Side-chain replacements in a minibinder for a plasmid stabilization protein

The target was a plasmid stabilization protein from Alphaproteobacteria.

Target sequence: MKVAITVPARDDLREIFRYLETNTGTHKARQIIAELRERCMGLQRMPERFALLPGFETNGYRRRVWRDYLIVYRIAAGRVDVLRVLHGASDLLAALEQDRTSFQ

Starting binder sequence: MTPLQQLRSFAGRLIRATKAGDPADKKFLVKYGEFQFKRWRKKYGNKWADYQERVLRKLKKLA

In silico complex, binder last:
Amino acid sequence: MKVAITVPARDDLREIFRYLETNTGTHKARQIIAELRERCMGLQRMPERFALLPGFETNGYRRRVWRDYLIVYRIAAGRVDVLRVLHGASDLLAALEQDRTSFQ
Amino acid sequence: MTPLQQLRSFAGRLIRATKAGDPADKKFLVKYGEFQFKRWRKKYGNKWADYQERVLRKLKKLA
């Protein structure tokens, strides 16, 4: 199944890189971004293996967790769209508050 | 659904997801629950805060 990393998710990865570069150095930041991108692209295989995000089931949002990072994605029209890549749950809720999605 | 019904429904789904998750997913879901309950209290007040704390304690035991 084809994987598309959306513009918001690409922006998220850029922000994570800038944060890591400042706090851990360029080499470590590149390693972490490579791991995150690999896990985004890895959703091409069995993307339904990661569960729906509680509270967003009707949106079809799924989550893949790696370390303290969260990959939010959905499966639509035979494609995986990576919607966001966030550090921790607090970043997720701040990002999703703009979308005003309520509990199911 | 009423706000209370929404809260109970969400809590149930959160508990089930935490039981089923791997260690990293469990850790995320505990934090996710904490922030969602805080968001709920900002919207609806503190009436059900004790219930939310009991749910969080259960999640932490599952994680």

All structures and binding outcomes described here came from computation, and none was measured.

The first trial introduced p.Arg13Leu + p.Phe28Ala into the binder. Arg13, in helix 1, had formed a salt bridge with target Glu57, while Phe28, in helix 2, had nestled among target Leu53, Arg63, Val65, Leu70, Ala89 and Leu92. The variant scored far below the starting design. It could not be placed reliably on the target, probably because alanine left a largely hydrophobic pocket empty, leucine could not pair with the glutamate, or both.

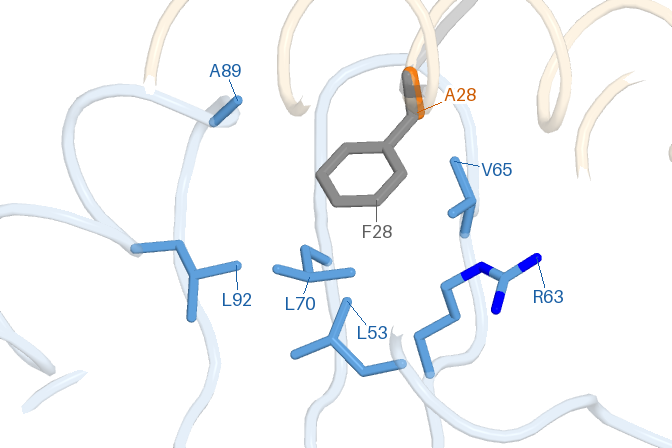
The p.Phe28Ala replacement overlaid on the earlier pose, with the old side chain gray, the new one orange, and target Leu53, Arg63, Val65, Leu70, Ala89 and Leu92 blue. Here and below, any dashes link polar atoms that lie close in one sampled model; the text goes by what most predictions agree on, which may be fewer bonds.

The second trial combined p.Phe35Pro + p.Gln36Ala + p.Lys42Glu, all in helix 2. Phe35 had rested against target Ala89, Ser90 and Leu93, and Gln36 against target Phe103; Lys42 had no lasting partner. Predicted binding was reduced, and the starting design remained the current lead. No dependable complex emerged. Proline lacks a backbone amide hydrogen and may have distorted the main binding helix.

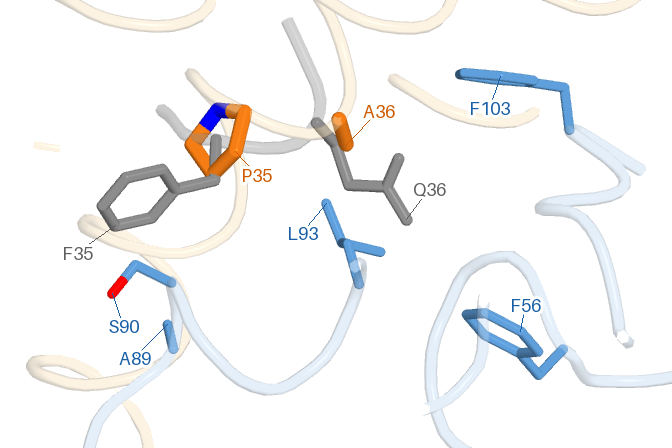
The p.Phe35Pro + p.Gln36Ala replacements near target Ala89, Ser90, Leu93 and Phe103.

In the third trial the replacements were p.Asp25Glu + p.Tyr32Phe + p.Trp40Phe, again in helix 2. Asp25 had paired with target Arg63, and Trp40 had touched target Phe103. Tyr32 had lain against target Leu53, Pro54 and Leu92, hydrogen bonding to the Pro54 backbone. The set was computed to be unfavorable and left the binding geometry uncertain. Loss of the tyrosine hydroxyl was a plausible cause, as was a longer acid fitting the salt bridge less well.

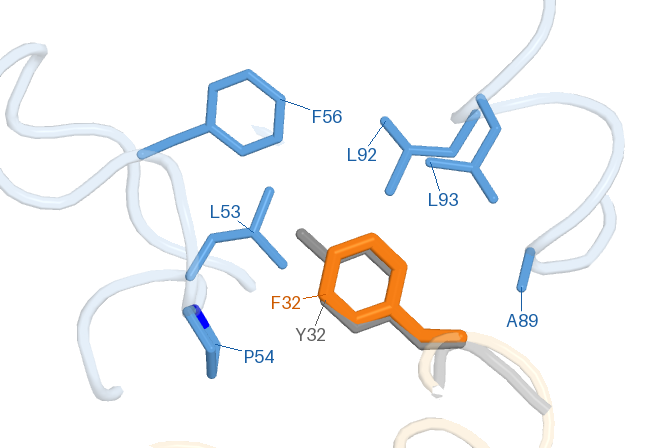
The p.Tyr32Phe replacement overlaid on the earlier pose, with target Leu53, Pro54 and Leu92.

The fourth trial brought p.Lys31Arg + p.Asn46Asp + p.Trp48Tyr. Lys31, in helix 2, had grazed target Ala89, whereas the loop residues Asn46 and Trp48 had no regular contact with the target. This combination was predicted to improve binding and became the current lead. Arg31 brushed target Asp68 as well as Ala89, and the loop residues stayed uninvolved. Attraction to the aspartate may have helped, but so light a contact hardly explained the gain.

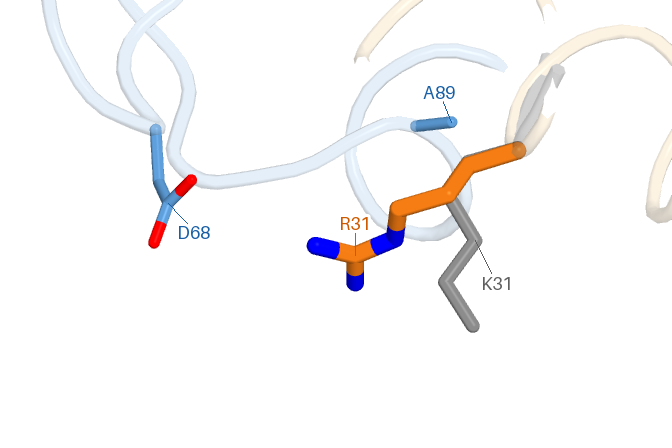
The p.Lys31Arg replacement beside target Asp68 and Ala89.

The fifth trial tested p.Arg13Ser + p.Leu14Phe + p.Leu29Trp. In helix 1, Arg13 had bridged to target Glu57 and Leu14 had just reached target Pro54; in helix 2, Leu29 had sat against target Pro54 and Arg63. The variant was expected to be a much weaker binder than the current lead. Its position was unresolved, but the aromatic rings may have crowded Pro54, and serine could not supply the salt bridge.

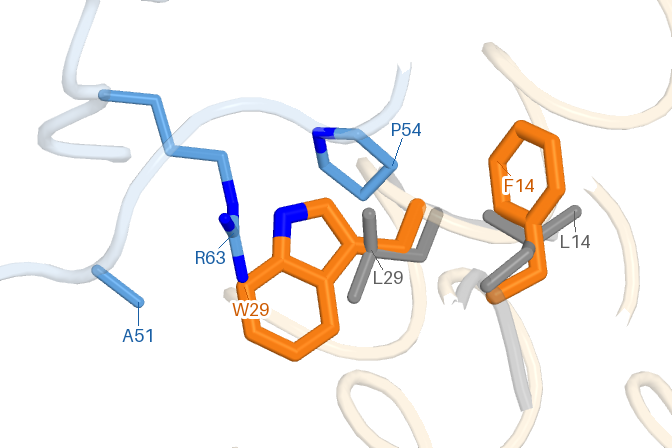
The p.Leu14Phe + p.Leu29Trp replacements overlaid on the earlier pose, with target Ala51, Pro54 and Arg63.

The sixth trial altered helix 2 with p.Ala24Lys + p.Arg31Lys + p.Phe35Ile. Ala24 had skimmed target Val65, Arg31 had brushed target Asp68 and Ala89, and Phe35 had leaned on target Ser90 and Leu93. Predicted binding was sharply reduced, with no trustworthy arrangement of the two chains. A long, charged lysine may have been ill suited to the space beside Val65, although the other replacements could have contributed.

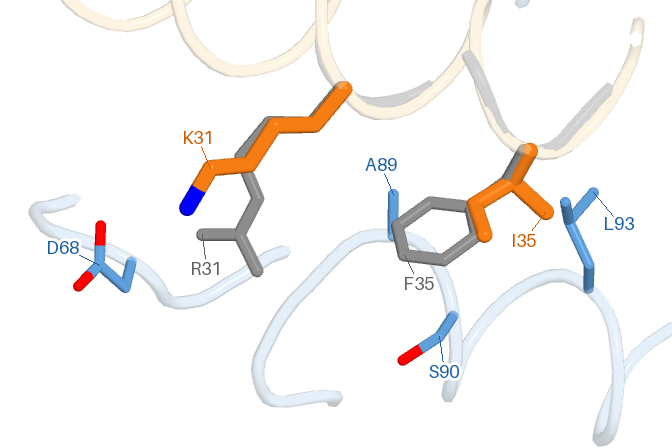
The p.Arg31Lys + p.Phe35Ile replacements overlaid on the earlier pose, with target Asp68, Ala89, Ser90 and Leu93.

The seventh trial paired p.Tyr32Gln + p.Phe35Lys. In the current lead, Tyr32 contacted target Leu53, Pro54, Leu92 and Leu93 and kept its hydrogen bond, while Phe35 covered target Ser90 and Leu93. The pair was computed to be highly unfavorable. New contacts could not be assigned, but flexible polar side chains were probably a poor match for this leucine-rich surface.

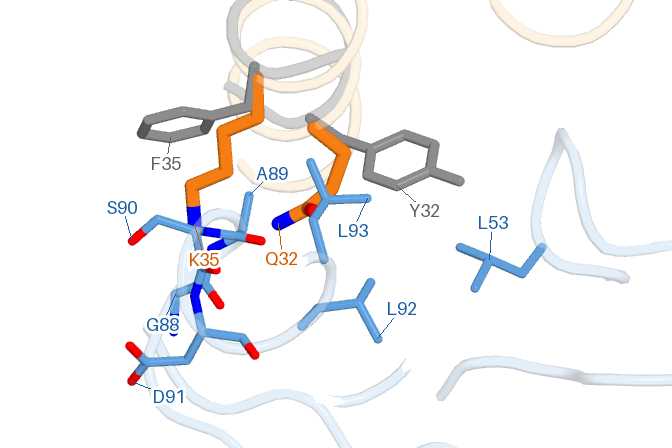
The p.Tyr32Gln + p.Phe35Lys replacements overlaid on the earlier pose, with target Leu53, Ser90, Leu92 and Leu93.

In the eighth trial, the binder received p.Leu14Lys + p.Asp25Asn + p.Lys27Glu. Leu14 had lightly touched target Pro54, and Asp25 and Lys27 of helix 2 had formed salt bridges with target Arg63 and Asp68, respectively. The result scored far below the current lead and had no well-defined binding mode. Neutralizing one charge and reversing the other presumably removed both bridges and set binder Glu27 against a like charge.

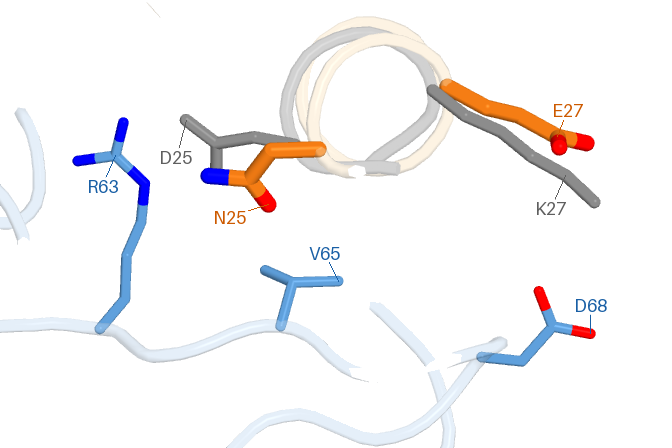
The p.Asp25Asn + p.Lys27Glu replacements overlaid on the earlier pose, with target Arg63, Val65 and Asp68.

The ninth trial, p.Tyr32Ile + p.Phe35Ile, exchanged the rings lying over target Leu53, Pro54, Ser90, Leu92 and Leu93. It was predicted to impair binding severely, and no reliable complex was obtained. Hydrophobicity alone seemed insufficient: the short, branched isoleucine could reproduce neither the reach nor the hydrogen bond of binder Tyr32.

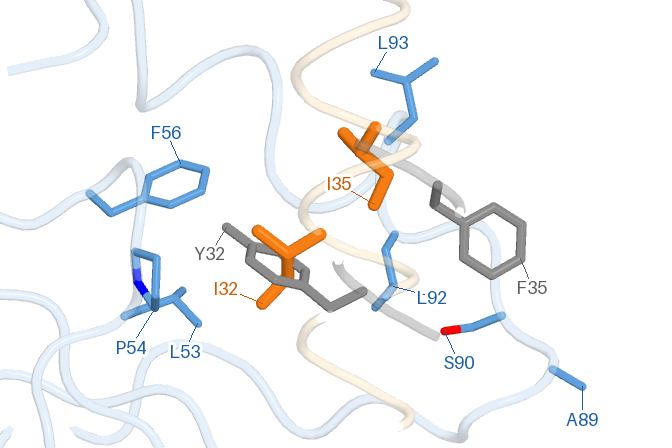
The p.Tyr32Ile + p.Phe35Ile replacements with target Leu53, Pro54, Ser90, Leu92 and Leu93.

The tenth trial comprised p.Arg31Lys + p.Tyr32Leu + p.Trp40Tyr. Arg31 had bordered target Asp68 and Ala89, Tyr32 had engaged target Pro54 and the nearby leucines, and Trp40 had no persistent contact in the current lead. A much weaker binder was expected from this set, and its placement was indeterminate. Every variant lacking Tyr32 had lost ground, suggesting that both ring and hydroxyl mattered, though that residue was never changed alone.

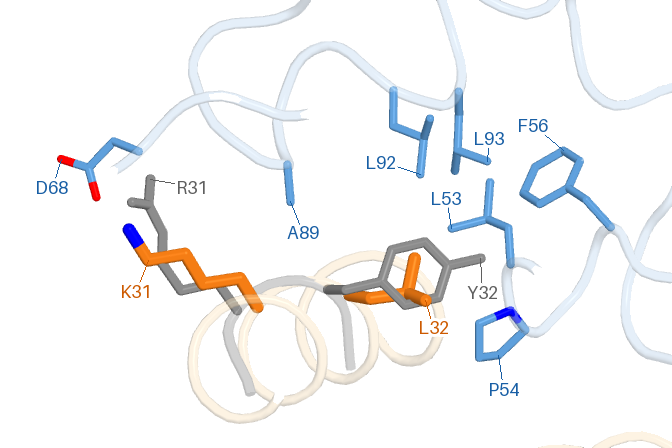
The p.Arg31Lys + p.Tyr32Leu replacements with target Leu53, Pro54, Asp68, Ala89 and Leu92.

The eleventh trial applied p.Ala17Arg + p.Arg31Lys + p.Phe35Ala. Ala17, in helix 1, had made glancing contact with target Pro54 and Arg63, as had Arg31 with target Asp68 and Ala89; Phe35 had rested on target Ser90 and Leu93. Predicted binding was greatly reduced. With no credible geometry to inspect, one likely explanation was that binder Arg17 brought bulk and positive charge too close to target Arg63.

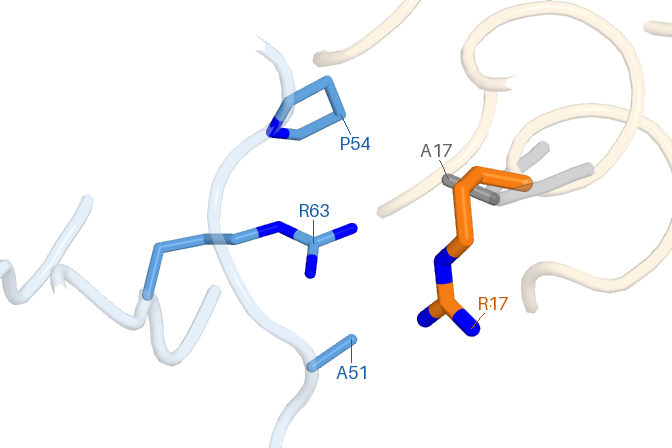
The p.Ala17Arg replacement near target Ala51, Pro54 and Arg63.

The twelfth trial made the replacements p.Arg31Glu + p.Phe35Ala + p.Arg39Lys. Arg31 and Phe35 had the contacts just described. Arg39, farther along helix 2, had lain against target Leu93 and paired with target Glu97, close to the like charge of target Arg100. The variant scored below the current lead. Glu31 grazed only target Ala89, Ala35 faintly touched target Ala89, Ser90 and Leu93, and Lys39 kept a marginal contact with Leu93 but no salt bridge. The lost contacts with target Asp68 and Glu97 may have accounted for the decline.

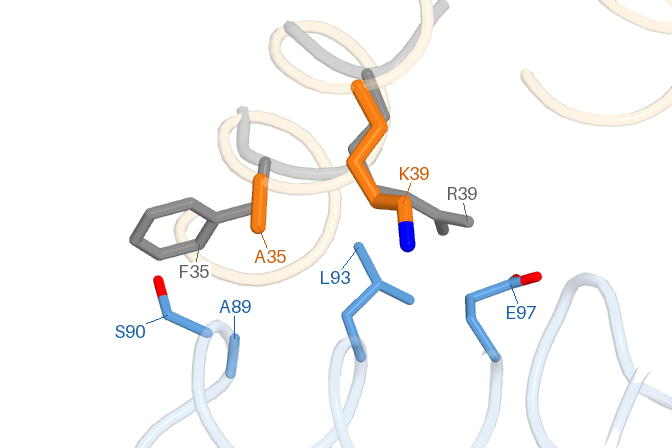
The p.Phe35Ala + p.Arg39Lys replacements with target Ala89, Ser90, Leu93 and Glu97.

The thirteenth trial changed helix 3 with p.Asp50Lys + p.Gln52Met. Neither original residue had consistently touched the target. Predicted binding was improved, and both replacements were carried into the current lead. The new side chains also stayed off the interface, so contacts did not explain the result; an effect on the binder's fold or overall charge was possible.

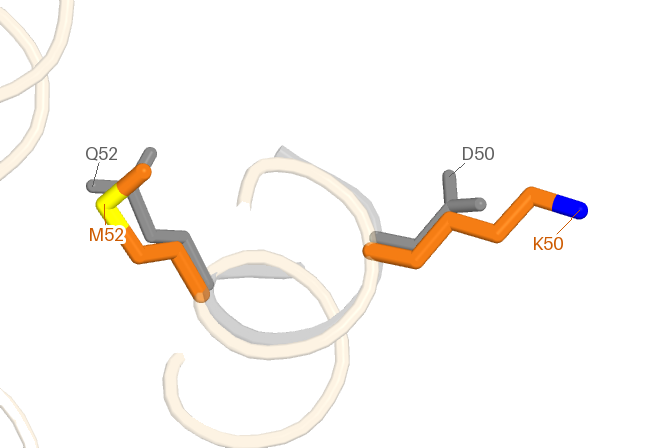
The p.Asp50Lys + p.Gln52Met replacements, with no target residue near enough to be shown.

The fourteenth trial involved p.Arg8Lys + p.Trp40Phe + p.Lys61Arg. Trp40 lay against target Phe103 in the current lead, while Arg8 in helix 1 and Lys61 in helix 3 had no stable target partners. Predicted binding was essentially unchanged, and the variant was not retained. Phe40 still met target Phe103, suggesting that the smaller ring sufficed, and the other replacements conserved charge.

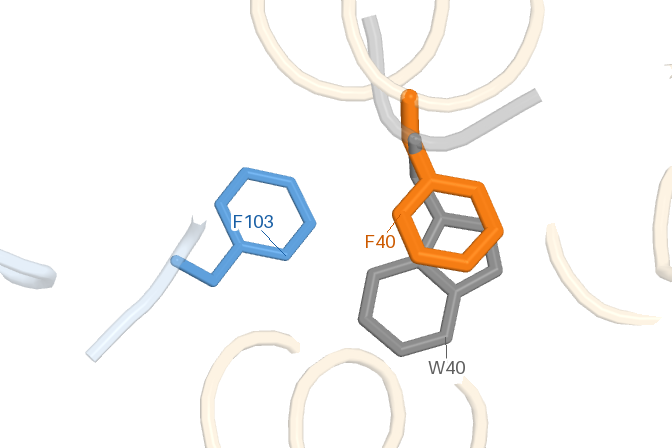
The p.Trp40Phe replacement beside target Phe103.

The fifteenth trial joined p.Trp40Phe + p.Ala49Lys. Trp40 had contacted target Phe103, and Ala49, in helix 3, had been outside the interface. The pair was predicted to impair binding. Phe40 again kept the aromatic contact, and Lys49 gained no partner. Comparison with the preceding trial pointed toward the lysine, perhaps through an effect on the binder's fold, but the contacts gave no reason.

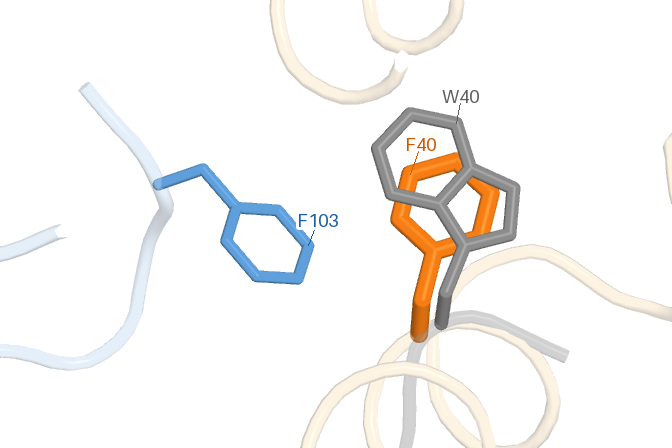
The p.Trp40Phe replacement with target Phe103.

The sixteenth trial introduced p.Gly12Glu + p.Phe35Ala + p.Trp40Phe. Gly12, in helix 1, had no sustained target contact, Phe35 had rested on target Ala89 and Ser90, and Trp40 on target Phe103. The variant scored above the current lead and took its place. Ala35 only grazed target Leu93, and neither Glu12 nor Phe40 held a contact, so the interface did not explain the gain. Replacing a flexible glycine may have steadied helix 1, although that replacement was not isolated.

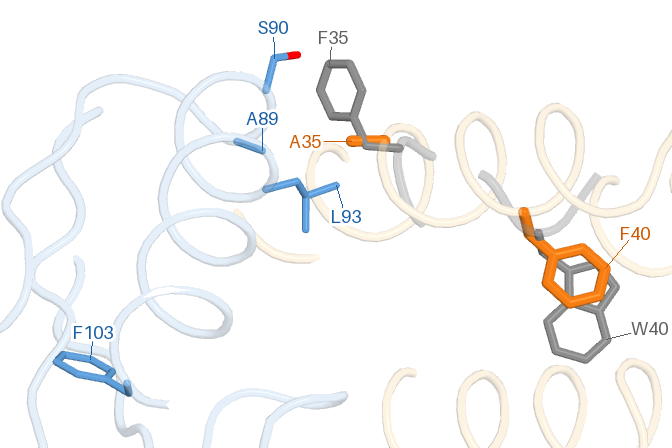
The p.Phe35Ala + p.Trp40Phe replacements with target Ala89, Ser90, Leu93 and Phe103.

This design was the best overall and was expected to be a far stronger binder than the starting one. It carried p.Gly12Glu + p.Lys31Arg + p.Phe35Ala + p.Trp40Phe + p.Asn46Asp + p.Trp48Tyr + p.Asp50Lys + p.Gln52Met, and its interface was predicted with confidence.

Final binder sequence: MTPLQQLRSFAERLIRATKAGDPADKKFLVRYGEAQFKRFRKKYGDKYAKYMERVLRKLKKLA

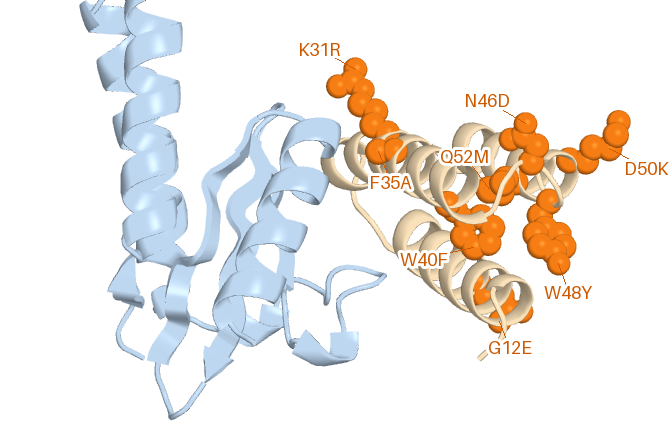
The final complex, with the target pale blue, the binder pale orange and side chains that differ from the start as orange spheres.

The predictions favored a binder with an aromatic center on helix 2: Phe28 in the pocket lined by target Leu53, Val65, Leu70 and Leu92, and Tyr32 lying on the target's leucines while hydrogen bonding to its Pro54 backbone. Binder Phe10 and Leu29 added nonpolar contact around Pro54, and binder Gln36 and Arg39 covered target Leu93. Complementary charges surrounded this center, with binder Arg13, Asp25 and Lys27 facing target Glu57, Arg63 and Asp68, respectively. Because replacements always came in groups, the importance of each position remained an inference.

The predictions disfavored sets that removed binder Phe28 or Tyr32, broke those salt bridges, put proline in helix 2, or placed bulky or positively charged side chains at binder positions 14, 17 and 24, or tryptophan at 29. Large rings were not needed everywhere, since the best design had alanine at 35 and the smaller phenylalanine at 40. The favored designs kept the aromatic center and its charged rim intact, carried arginine at 31, and otherwise differed only at the edge of the interface or away from it.